# Designing a minibinder against the phosphohistidine phosphatase SixA

The binder covered a largely nonpolar surface of SixA, a phosphohistidine phosphatase from Alteromonadaceae. This surface took in a short helical stretch, the loops on either side of it and a few strand residues. All structures and binding outcomes here are computed predictions, and none came from an assay.

Target sequence: MRLFIMRHGEAEPYNTSDEARNLTIYGRSQAQQAGIWLKQEYDQIDMALVSPFVRAKQTLESIQQFVDVGRVEINTDITPCGNPSLVHDYVDVLLNEHSDVKSLLLVAHMPIVSFLLDEFCKSNQAALFGTASIFSVDYDVSISRGMPGSIFFPD

The starting design had 67 residues, forming three helices and a C-terminal tail: SEEEAKEILKKMRETYNKMKKEMKKKNKDEEKIGKLFYRLEELYGELKEVVGDEEAKKYIFFAGSNF

Folding the sequences together gives this model.
Amino acid sequence: MRLFIMRHGEAEPYNTSDEARNLTIYGRSQAQQAGIWLKQEYDQIDMALVSPFVRAKQTLESIQQFVDVGRVEINTDITPCGNPSLVHDYVDVLLNEHSDVKSLLLVAHMPIVSFLLDEFCKSNQAALFGTASIFSVDYDVSISRGMPGSIFFPD
Amino acid sequence: SEEEAKEILKKMRETYNKMKKEMKKKNKDEEKIGKLFYRLEELYGELKEVVGDEEAKKYIFFAGSNF
């Protein structure tokens, strides 16, 4: 199956709280480009897990303009400082219970996306995700391990 | 210069490793992680100024790039 790990688009530097920061105009453009790329790369996204933070939700909303996303779940563990091991365990349970999910998109934040990539690949890549970048993984749930795939960088 | 780029990359690795250590703690300090990530982005911005945007992309896997 295909796993897509994405950092949210560019966001405004401050709001009343970190959780409430909105995407910039450019951040929405980045996310739209990501949606076009996802459409070309896999045609549809069967499921997305999205951080509860406004900028992550807005990123997914912009993606959905260009690629169909089936089931969307808000996940409270994919926040910037969430536990990558717990997220890995949850994704394994999810995929074992829903064998019809062939594409899964995670929309989250630095630094957690860097640690998630290494968690799912059992690697030490230490990738620096740019805003709205997507790192794909060819993931095998039967061994809880994947191999790095294609990468998207917005303009 | 190459010397400037190497120094920036060294600081980036040190900053990432501090962030990684904090992320592994049971009672992690989220404010510290945020400051370390902000510093990492500043250093990457400096790297882009020294080597240009296209060359800087080669260092997105910076922890494993020199082995």
């Amino acid at each position: 199956m295909r796993l897509f790990i994405m950092r949210h688009g560019e966001a405004e530097p401050y709001n009343t709280s970190d959780e409430a920061r909105n995407l910039t105009i450019y951040g929405r453009s980045q996310a739209q480009q990501a949606g076009i790329w996802l459409k070309q790369e896999y045609d549809q996204i069967d499921m997305a897990l999205v951080s509860p933070f406004v900028r992550a939700k807005q990123t997914l909303e912009s993606i959905q303009q260009f690629v169909d996303v089936g089931r969307v779940e808000i996940n409270t563990d994919i926040t910037p400082c969430g536990n990558p091991s717990l997220v890995h365990d949850y994704v394994d349970v999810l995929l074992n219970e829903h064998s019809d999910v062939k594409s899964l998109l995670l929309v989250a934040h630095m630094p957690i996306v860097s640690f998630l990539l290494d968690e799912f690949c059992k690697s030490n890549q230490a990738a620096l995700f740019g805003t709205a970048s997507i790192f794909s993984v060819d993931y095998d749930v039967s061994i809880s391990r994947g191999m790095p795939g294609s990468i998207f960088f917005p303009d | 210069s190459e010397e400037e780029a190497k120094e920036i990359l060294k600081k980036m690795r040190e900053t990432y490793n501090k962030m990684k250590k904090e992320m592994k703690k049971k009672n992690k300090d989220e404010e510290k992680i945020g400051k370390l990530f902000y510093r990492l982005e500043e250093l990457y911005g400096e790297l882009k100024e020294v080597v240009g945007d296209e060359e800087a992309k080669k260092y997105i896997f910076f922890a494993g790039s020199n082995f």

On the binder's helix 1, Y16, M19, K20 and M23 lay against the target's P111, S114 and F115. Helix 2 ran past target C81, M110 and R7, while helix 3 and the tail met target Q125 to L128, F135, I151 and F153. In each round, a script edited the best binder so far, called the current lead, and the result was compared with that lead.

## Round 1: G34A+A63L

G34A+A63L was predicted to bind better than the starting design. In the tail, A63 had only grazed target N124, Q125 and A126. L63 packed on A126 and L128, and both it and binder G64 made backbone hydrogen bonds with Q125, although binder F62 left L128.

Position 34, in helix 2, had no steady target contact either way. Leucine may have anchored the tail and alanine may have steadied the helix, but their effects were not separated. Both edits entered the current lead.

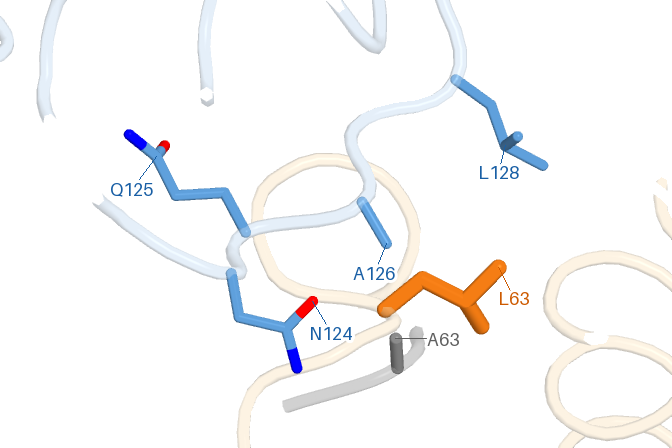
A63L beside target N124, Q125, A126 and L128, with the old side chain gray, the new one orange and target residues blue. In every panel, a dashed line is a polar contact in that particular model; a bond that most other predictions lack is treated as absent in the text.

## Round 2: F61L

F61L was predicted to strengthen binding. At the end of helix 3, leucine packed on target F135, I151 and F153 as phenylalanine had, and added a backbone hydrogen bond to Q125. A smaller aliphatic side chain probably fitted this nonpolar patch more comfortably. The edit was carried forward.

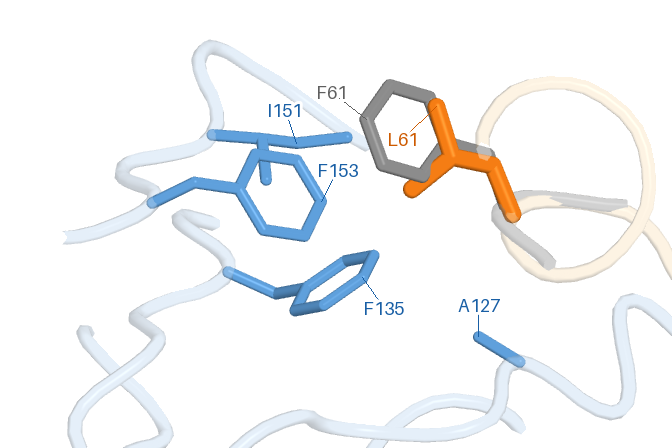
F61L with target A127, F135, I151 and F153.

## Round 3: I33Y+L63N

I33Y+L63N underperformed badly in silico and was dropped. In the current lead, I33 on helix 2 packed on target C81 and P111, while L63 held the Q125 to L128 loop. The variant could not be placed reliably on the target, so its contacts were unknown. Crowding by tyrosine or the loss of leucine's nonpolar surface could have been responsible.

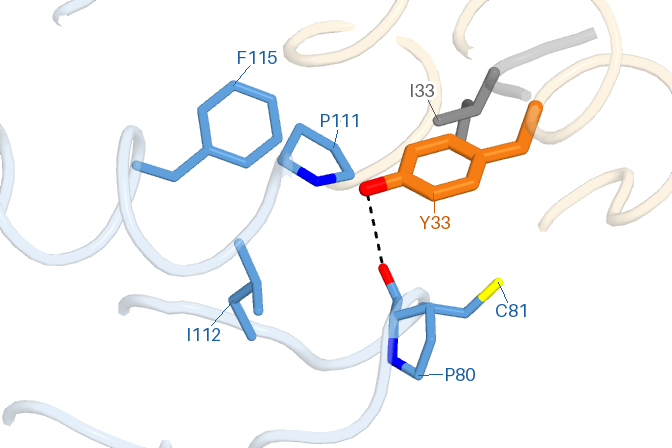
I33Y near target P80, C81, P111, I112 and F115.

## Round 4: L40R

With L40R, the design was predicted to bind far more weakly. L40, in helix 2, had lightly touched target L128. Arginine instead packed on A126 and hydrogen-bonded to its backbone.

Binder R13 and Y16 gained hydrogen bonds, but Y16 lost its original bond to target S114 and its packing on L128, and binder I33 left P111. The long, charged side chain apparently disturbed its neighbors, and L40 stayed.

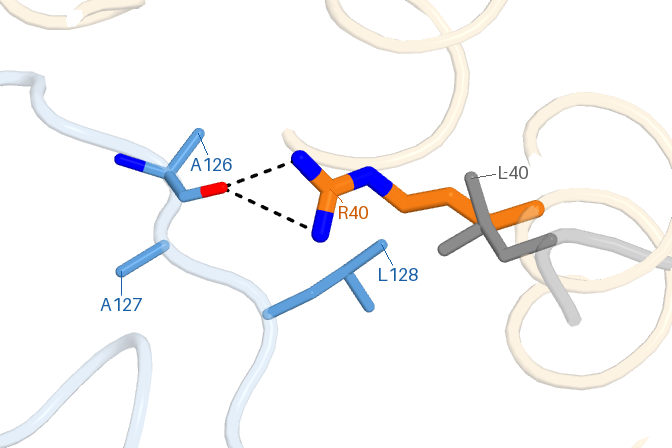
L40R with target A126, A127 and L128.

## Round 5: Y16D+K20W

Y16D+K20W was predicted to bind much worse and was discarded. On helix 1, Y16 had hydrogen-bonded to target S114 and packed on S114, F115, A126 and L128, with K20 also resting on F115. No dependable binding arrangement emerged for the variant. Replacing a broad ring with a short acid near target D118 was a plausible cause, though tryptophan may have contributed.

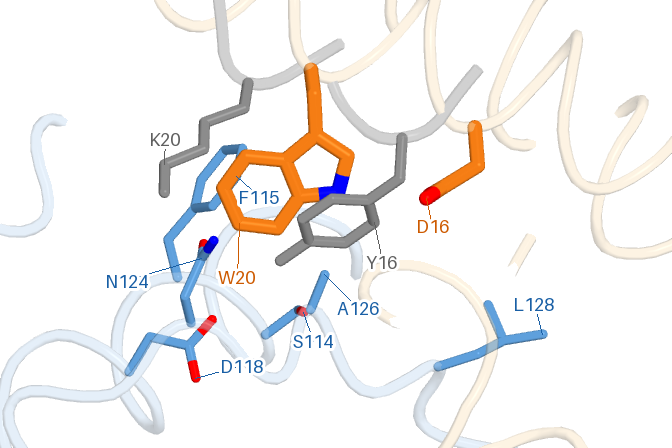
Y16D+K20W among target S114, F115, D118, N124, A126 and L128.

## Round 6: Y16L+K20R+F37L+I60H

Y16L+K20R+F37L+I60H underperformed the current lead by a wide margin in silico. L16 kept only a faint touch on target A126. R20 still packed on F115, took over the hydrogen bond to S114, and added A126 packing and a salt bridge with D118. L37 kept target M110 but lost R7.

H60 packed on target L128 and F153 but lacked I60's backbone bond with L128, and binder residues 61 to 63 lost contacts with Q125. Arginine's gains evidently did not cover these losses, and none of the edits was kept.

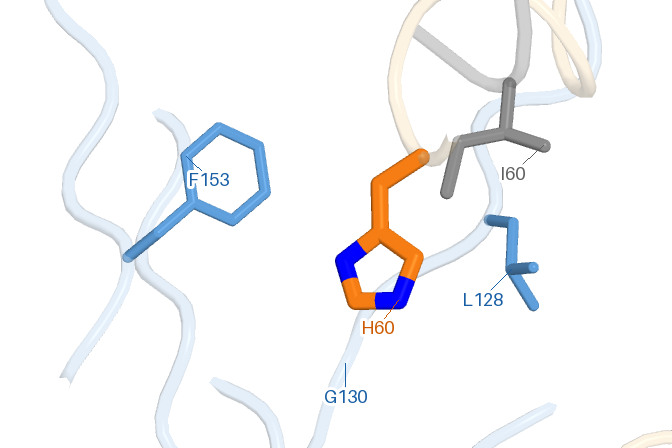
I60H with target L128, G130 and F153.

## Round 7: Y16R

Y16R was predicted to weaken binding. Arginine preserved the hydrogen bond to target S114 and the packing on F115 and A126, and formed a salt bridge with D118. However, it no longer packed on S114 or L128, and binder L63 also left L128. The charge pair seemed a poor trade for the ring's coverage, so tyrosine remained.

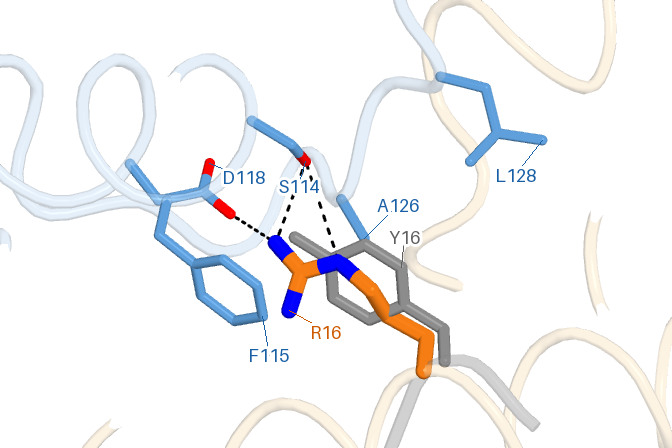
Y16R with target S114, F115, D118, A126 and L128.

## Round 8: F37W+K57G+F62M+G64F

A large drop in predicted binding followed F37W+K57G+F62M+G64F. W37 retained target M110 but not R7. G57 lost the lysine's packing on F153, and M62 lost the phenylalanine's on Q125. F64 packed on A126 but gave up glycine's backbone bond with Q125. Glycine may also have loosened helix 3. No single edit could be blamed, and the set was dropped.

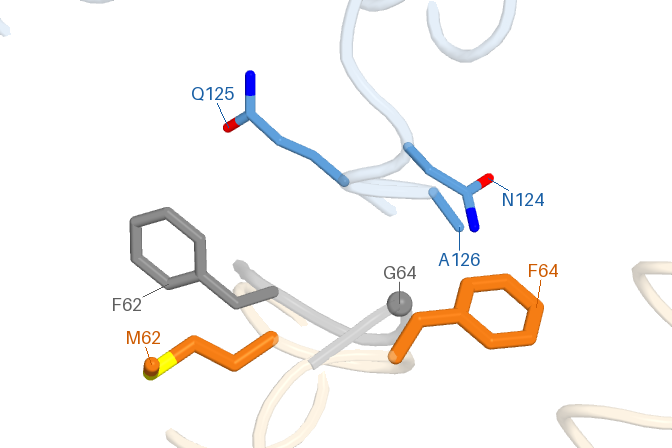
G64F and F62M beside target N124, Q125 and A126.

## Round 9: F37S+G64M

F37S+G64M was predicted to bind worse. Where F37 had packed on target R7 and M110, the small serine just brushed M110 and P111. M64, like F64, exchanged the backbone bond with target Q125 for packing on A126, suggesting that this tail geometry needed glycine's flexibility. The current lead was unchanged.

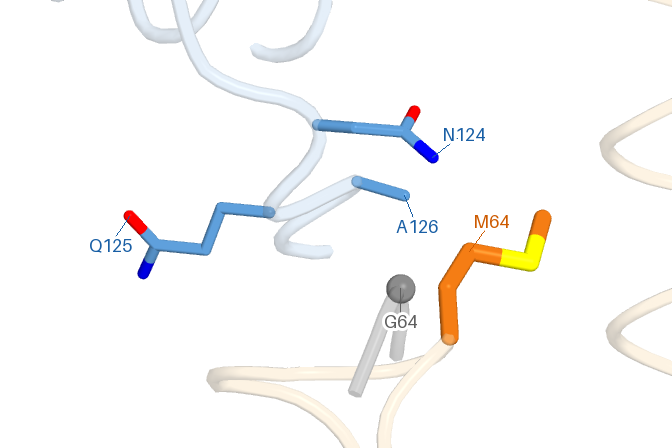
G64M beside target N124, Q125 and A126.

## Round 10: E30K+E55K+I60L+L61R

E30K+E55K+I60L+L61R underperformed in silico and was set aside. Position 30 packed on target C81 with either charge, and position 55 had no steady target contact. L60 still packed on L128 but lost the backbone bond to it. R61 kept F153 while losing F135, I151 and the bond to Q125. A charge on that nonpolar patch was a likely liability, though it was not tested alone.

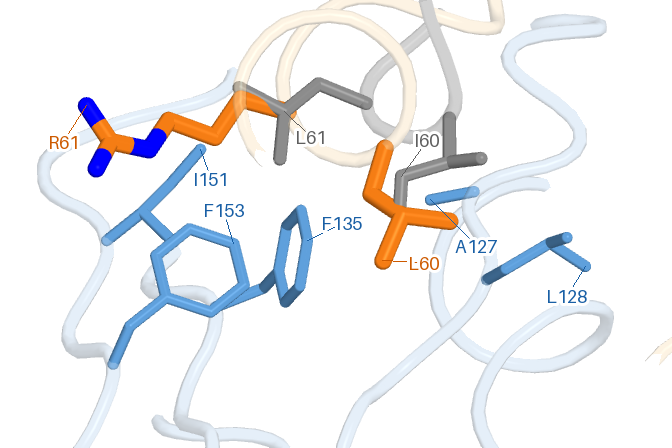
L61R and I60L with target A127, L128, F135, I151 and F153.

## Round 11: Y16W

The Y16W variant was predicted to bind more weakly, and tyrosine was retained. Tryptophan packed on the same target residues, S114, F115, A126 and L128, but made no hydrogen bond to S114, and binder M19 lost contact with F115. Together with Y16R, this suggested that the site needed both tyrosine's ring and its hydroxyl.

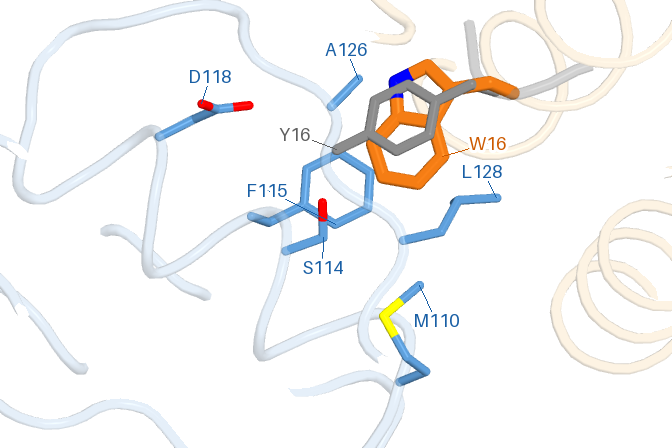
Y16W with target M110, S114, F115, D118, A126 and L128.

## Round 12: Y16Q+F37D

Y16Q+F37D was predicted to weaken binding severely and was not adopted. Q16 only skimmed target S114 and A126. D37 formed a salt bridge with target R7 but gave up phenylalanine's packing. Binder M19 also left F115, and L63 lost its hold on Q125 and A126. The salt bridge apparently could not make up for removing both rings.

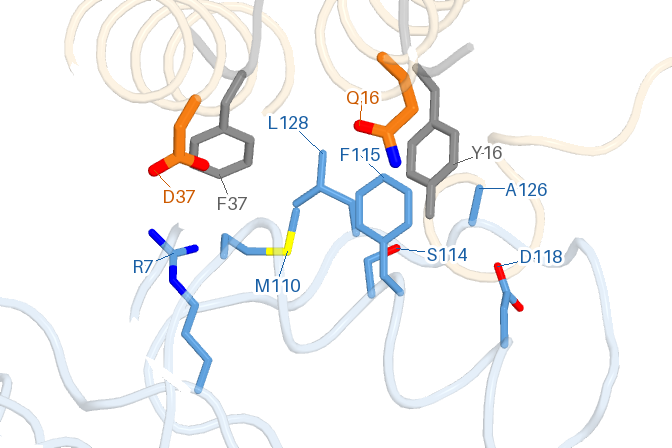
Y16Q+F37D with target R7, M110, S114, F115, A126 and L128.

## Round 13: I33L

I33L was predicted to bind worse, so isoleucine stayed. Leucine kept target C81 but lost P111. Nearby, binder M23 shifted from P111 to P84 and I112, and binder K28 lost its hydrogen bond to the C81 backbone. Since the two side chains are isomers, the shape of isoleucine probably mattered here.

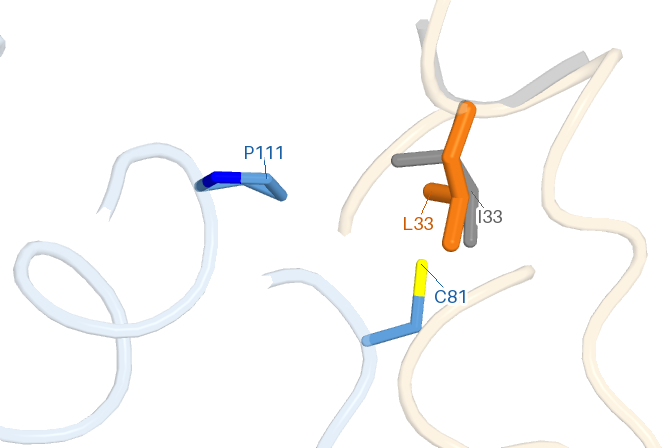
I33L with target C81 and P111.

## Round 14: K57E+L61F

K57E+L61F underperformed the current lead in silico and was dropped. E57, in helix 3, lost the lysine's packing on target F153. F61 covered F135, I151 and F153 but lacked the backbone bond to Q125. This reversed round 2 and agreed with its result, although K57E may have added to the cost.

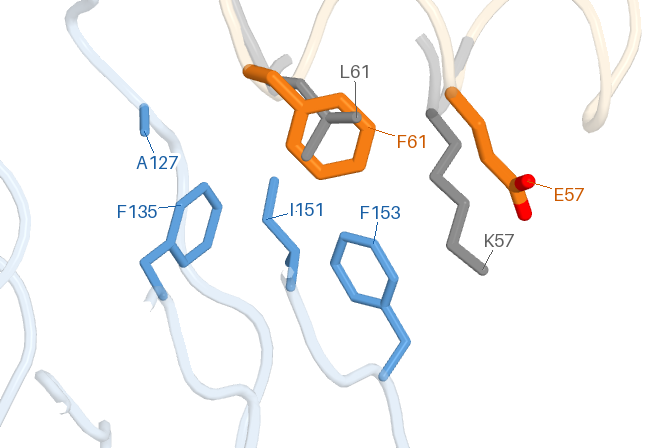
L61F and K57E near target A127, F135, I151 and F153.

## Round 15: F37D

On its own, F37D was predicted to weaken binding. Aspartate hardly reached target M110, and the salt bridge with R7 seen in round 12 did not form. The lost packing of phenylalanine on both residues was the likeliest explanation, and F37 was kept.

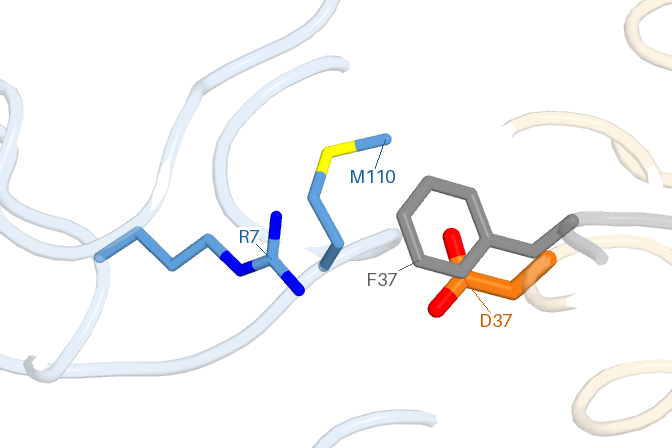
F37D with target R7 and M110.

## Round 16: F62M

F62M left predicted binding about the same. Methionine made only slight contact with target Q125, where phenylalanine had packed. Binder L61 lost its backbone bond to Q125, while G64 gained one to target N124. The tail seemed able to absorb this small rearrangement, and the current lead stayed in place.

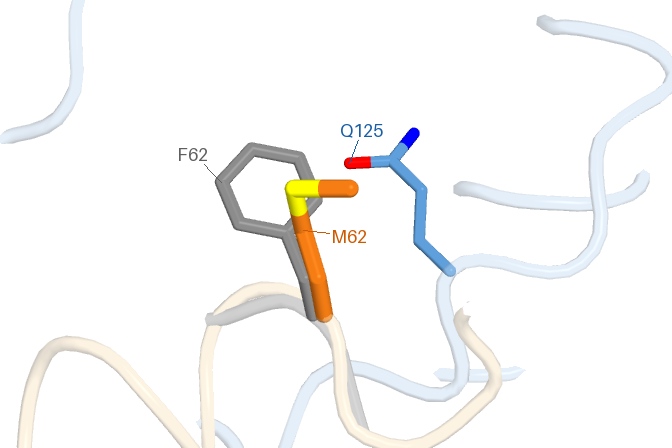
F62M with target Q125.

## Round 17: K20R+K25E+E55K+L61V

K20R+K25E+E55K+L61V was predicted to bind more tightly. R20 kept lysine's packing on target F115 and added a hydrogen bond to N124. V61 covered F135, I151 and F153 without leucine's backbone bond to Q125, so that bond appeared dispensable. Positions 25 and 55 had no steady target contact before or after.

The new arginine bond and the compact valine were both plausible contributors, but neither was isolated. All four edits entered the current lead.

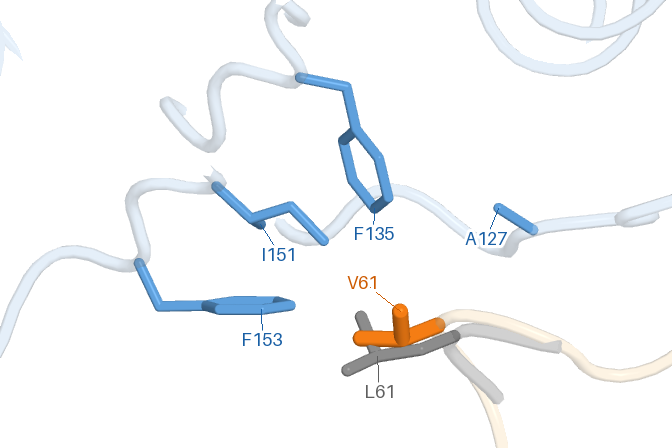
L61V with target A127, F135, I151 and F153.

## Round 18: M23Y

M23Y performed about as well as the current lead in silico. Tyrosine, in helix 1, kept methionine's packing on target C81, P111 and F115, extended it to G82 and P84, and hydrogen-bonded to the backbone of P80 and G82. The contacts did not explain why this brought no gain. M23 was retained.

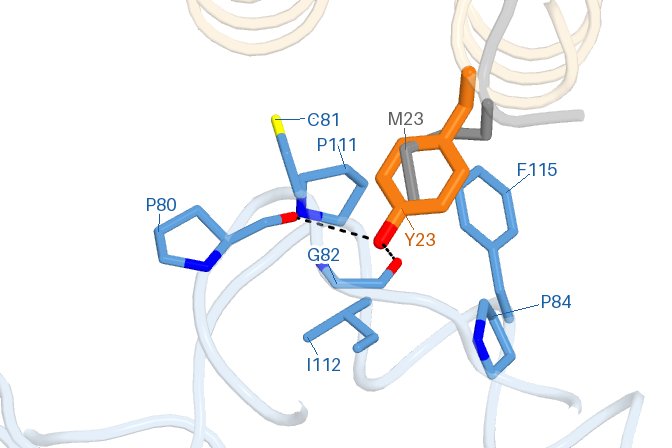
M23Y with target P80, C81, G82, P84, P111 and F115.

## Round 19: Y16H+L63F

Y16H+L63F was predicted to bind far worse and was discarded. H16 packed on target F115 and A126 but lost S114 and L128. F63 made only glancing contact with Q125, losing leucine's backbone bond and A126 packing, and binder F62 also left Q125. Helix 1 and the tail seemed to have loosened together.

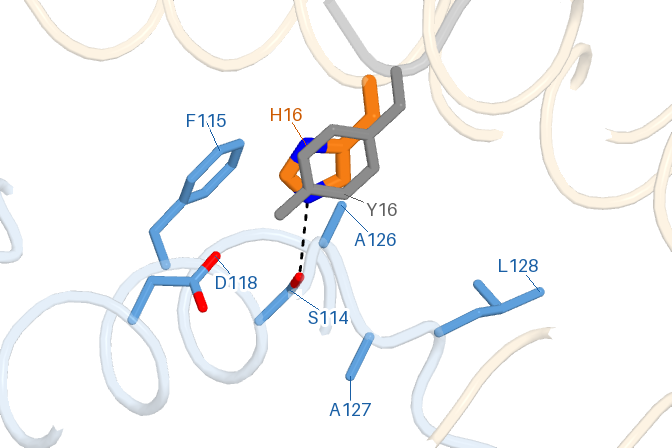
Y16H with target S114, F115, D118, A126, A127 and L128.

## The final design

The best design came from round 17 and differed from the start by K20R+K25E+G34A+E55K+F61V+A63L. It was predicted to bind far better than the starting design, with a confidently modelled interface.

Final sequence: SEEEAKEILKKMRETYNKMRKEMKEKNKDEEKIAKLFYRLEELYGELKEVVGDEKAKKYIVFLGSNF

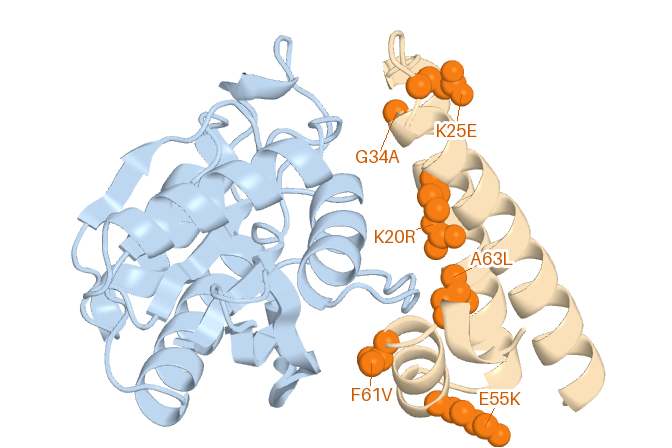
The final complex, with the target pale blue, the binder pale orange and side chains that differ from the start as orange spheres.

## What this target wants from a binder

The predictions favored tyrosine at binder position 16, combining a hydrogen bond to target S114 with packing across F115, A126 and L128. Around it, they favored nonpolar side chains of the right shape: I33 on target C81 and P111, F37 on M110 and R7, and L40 near L128. Position 23 accepted methionine or tyrosine, and arginine at 20, reaching target N124, was part of an improved combination.

At the binder's C-terminal end, the predictions favored leucine or valine at 61, facing target F135, I151 and F153. The best designs also paired the backbone of binder I60 with target L128, and those of L63 and G64 with Q125. Position 62 tolerated methionine.

The predictions argued against charges at binder positions 16, 37 and 40, and probably 61, and less firmly against bulky side chains at 64. New salt bridges or hydrogen bonds did not rescue designs that had given up this nonpolar packing.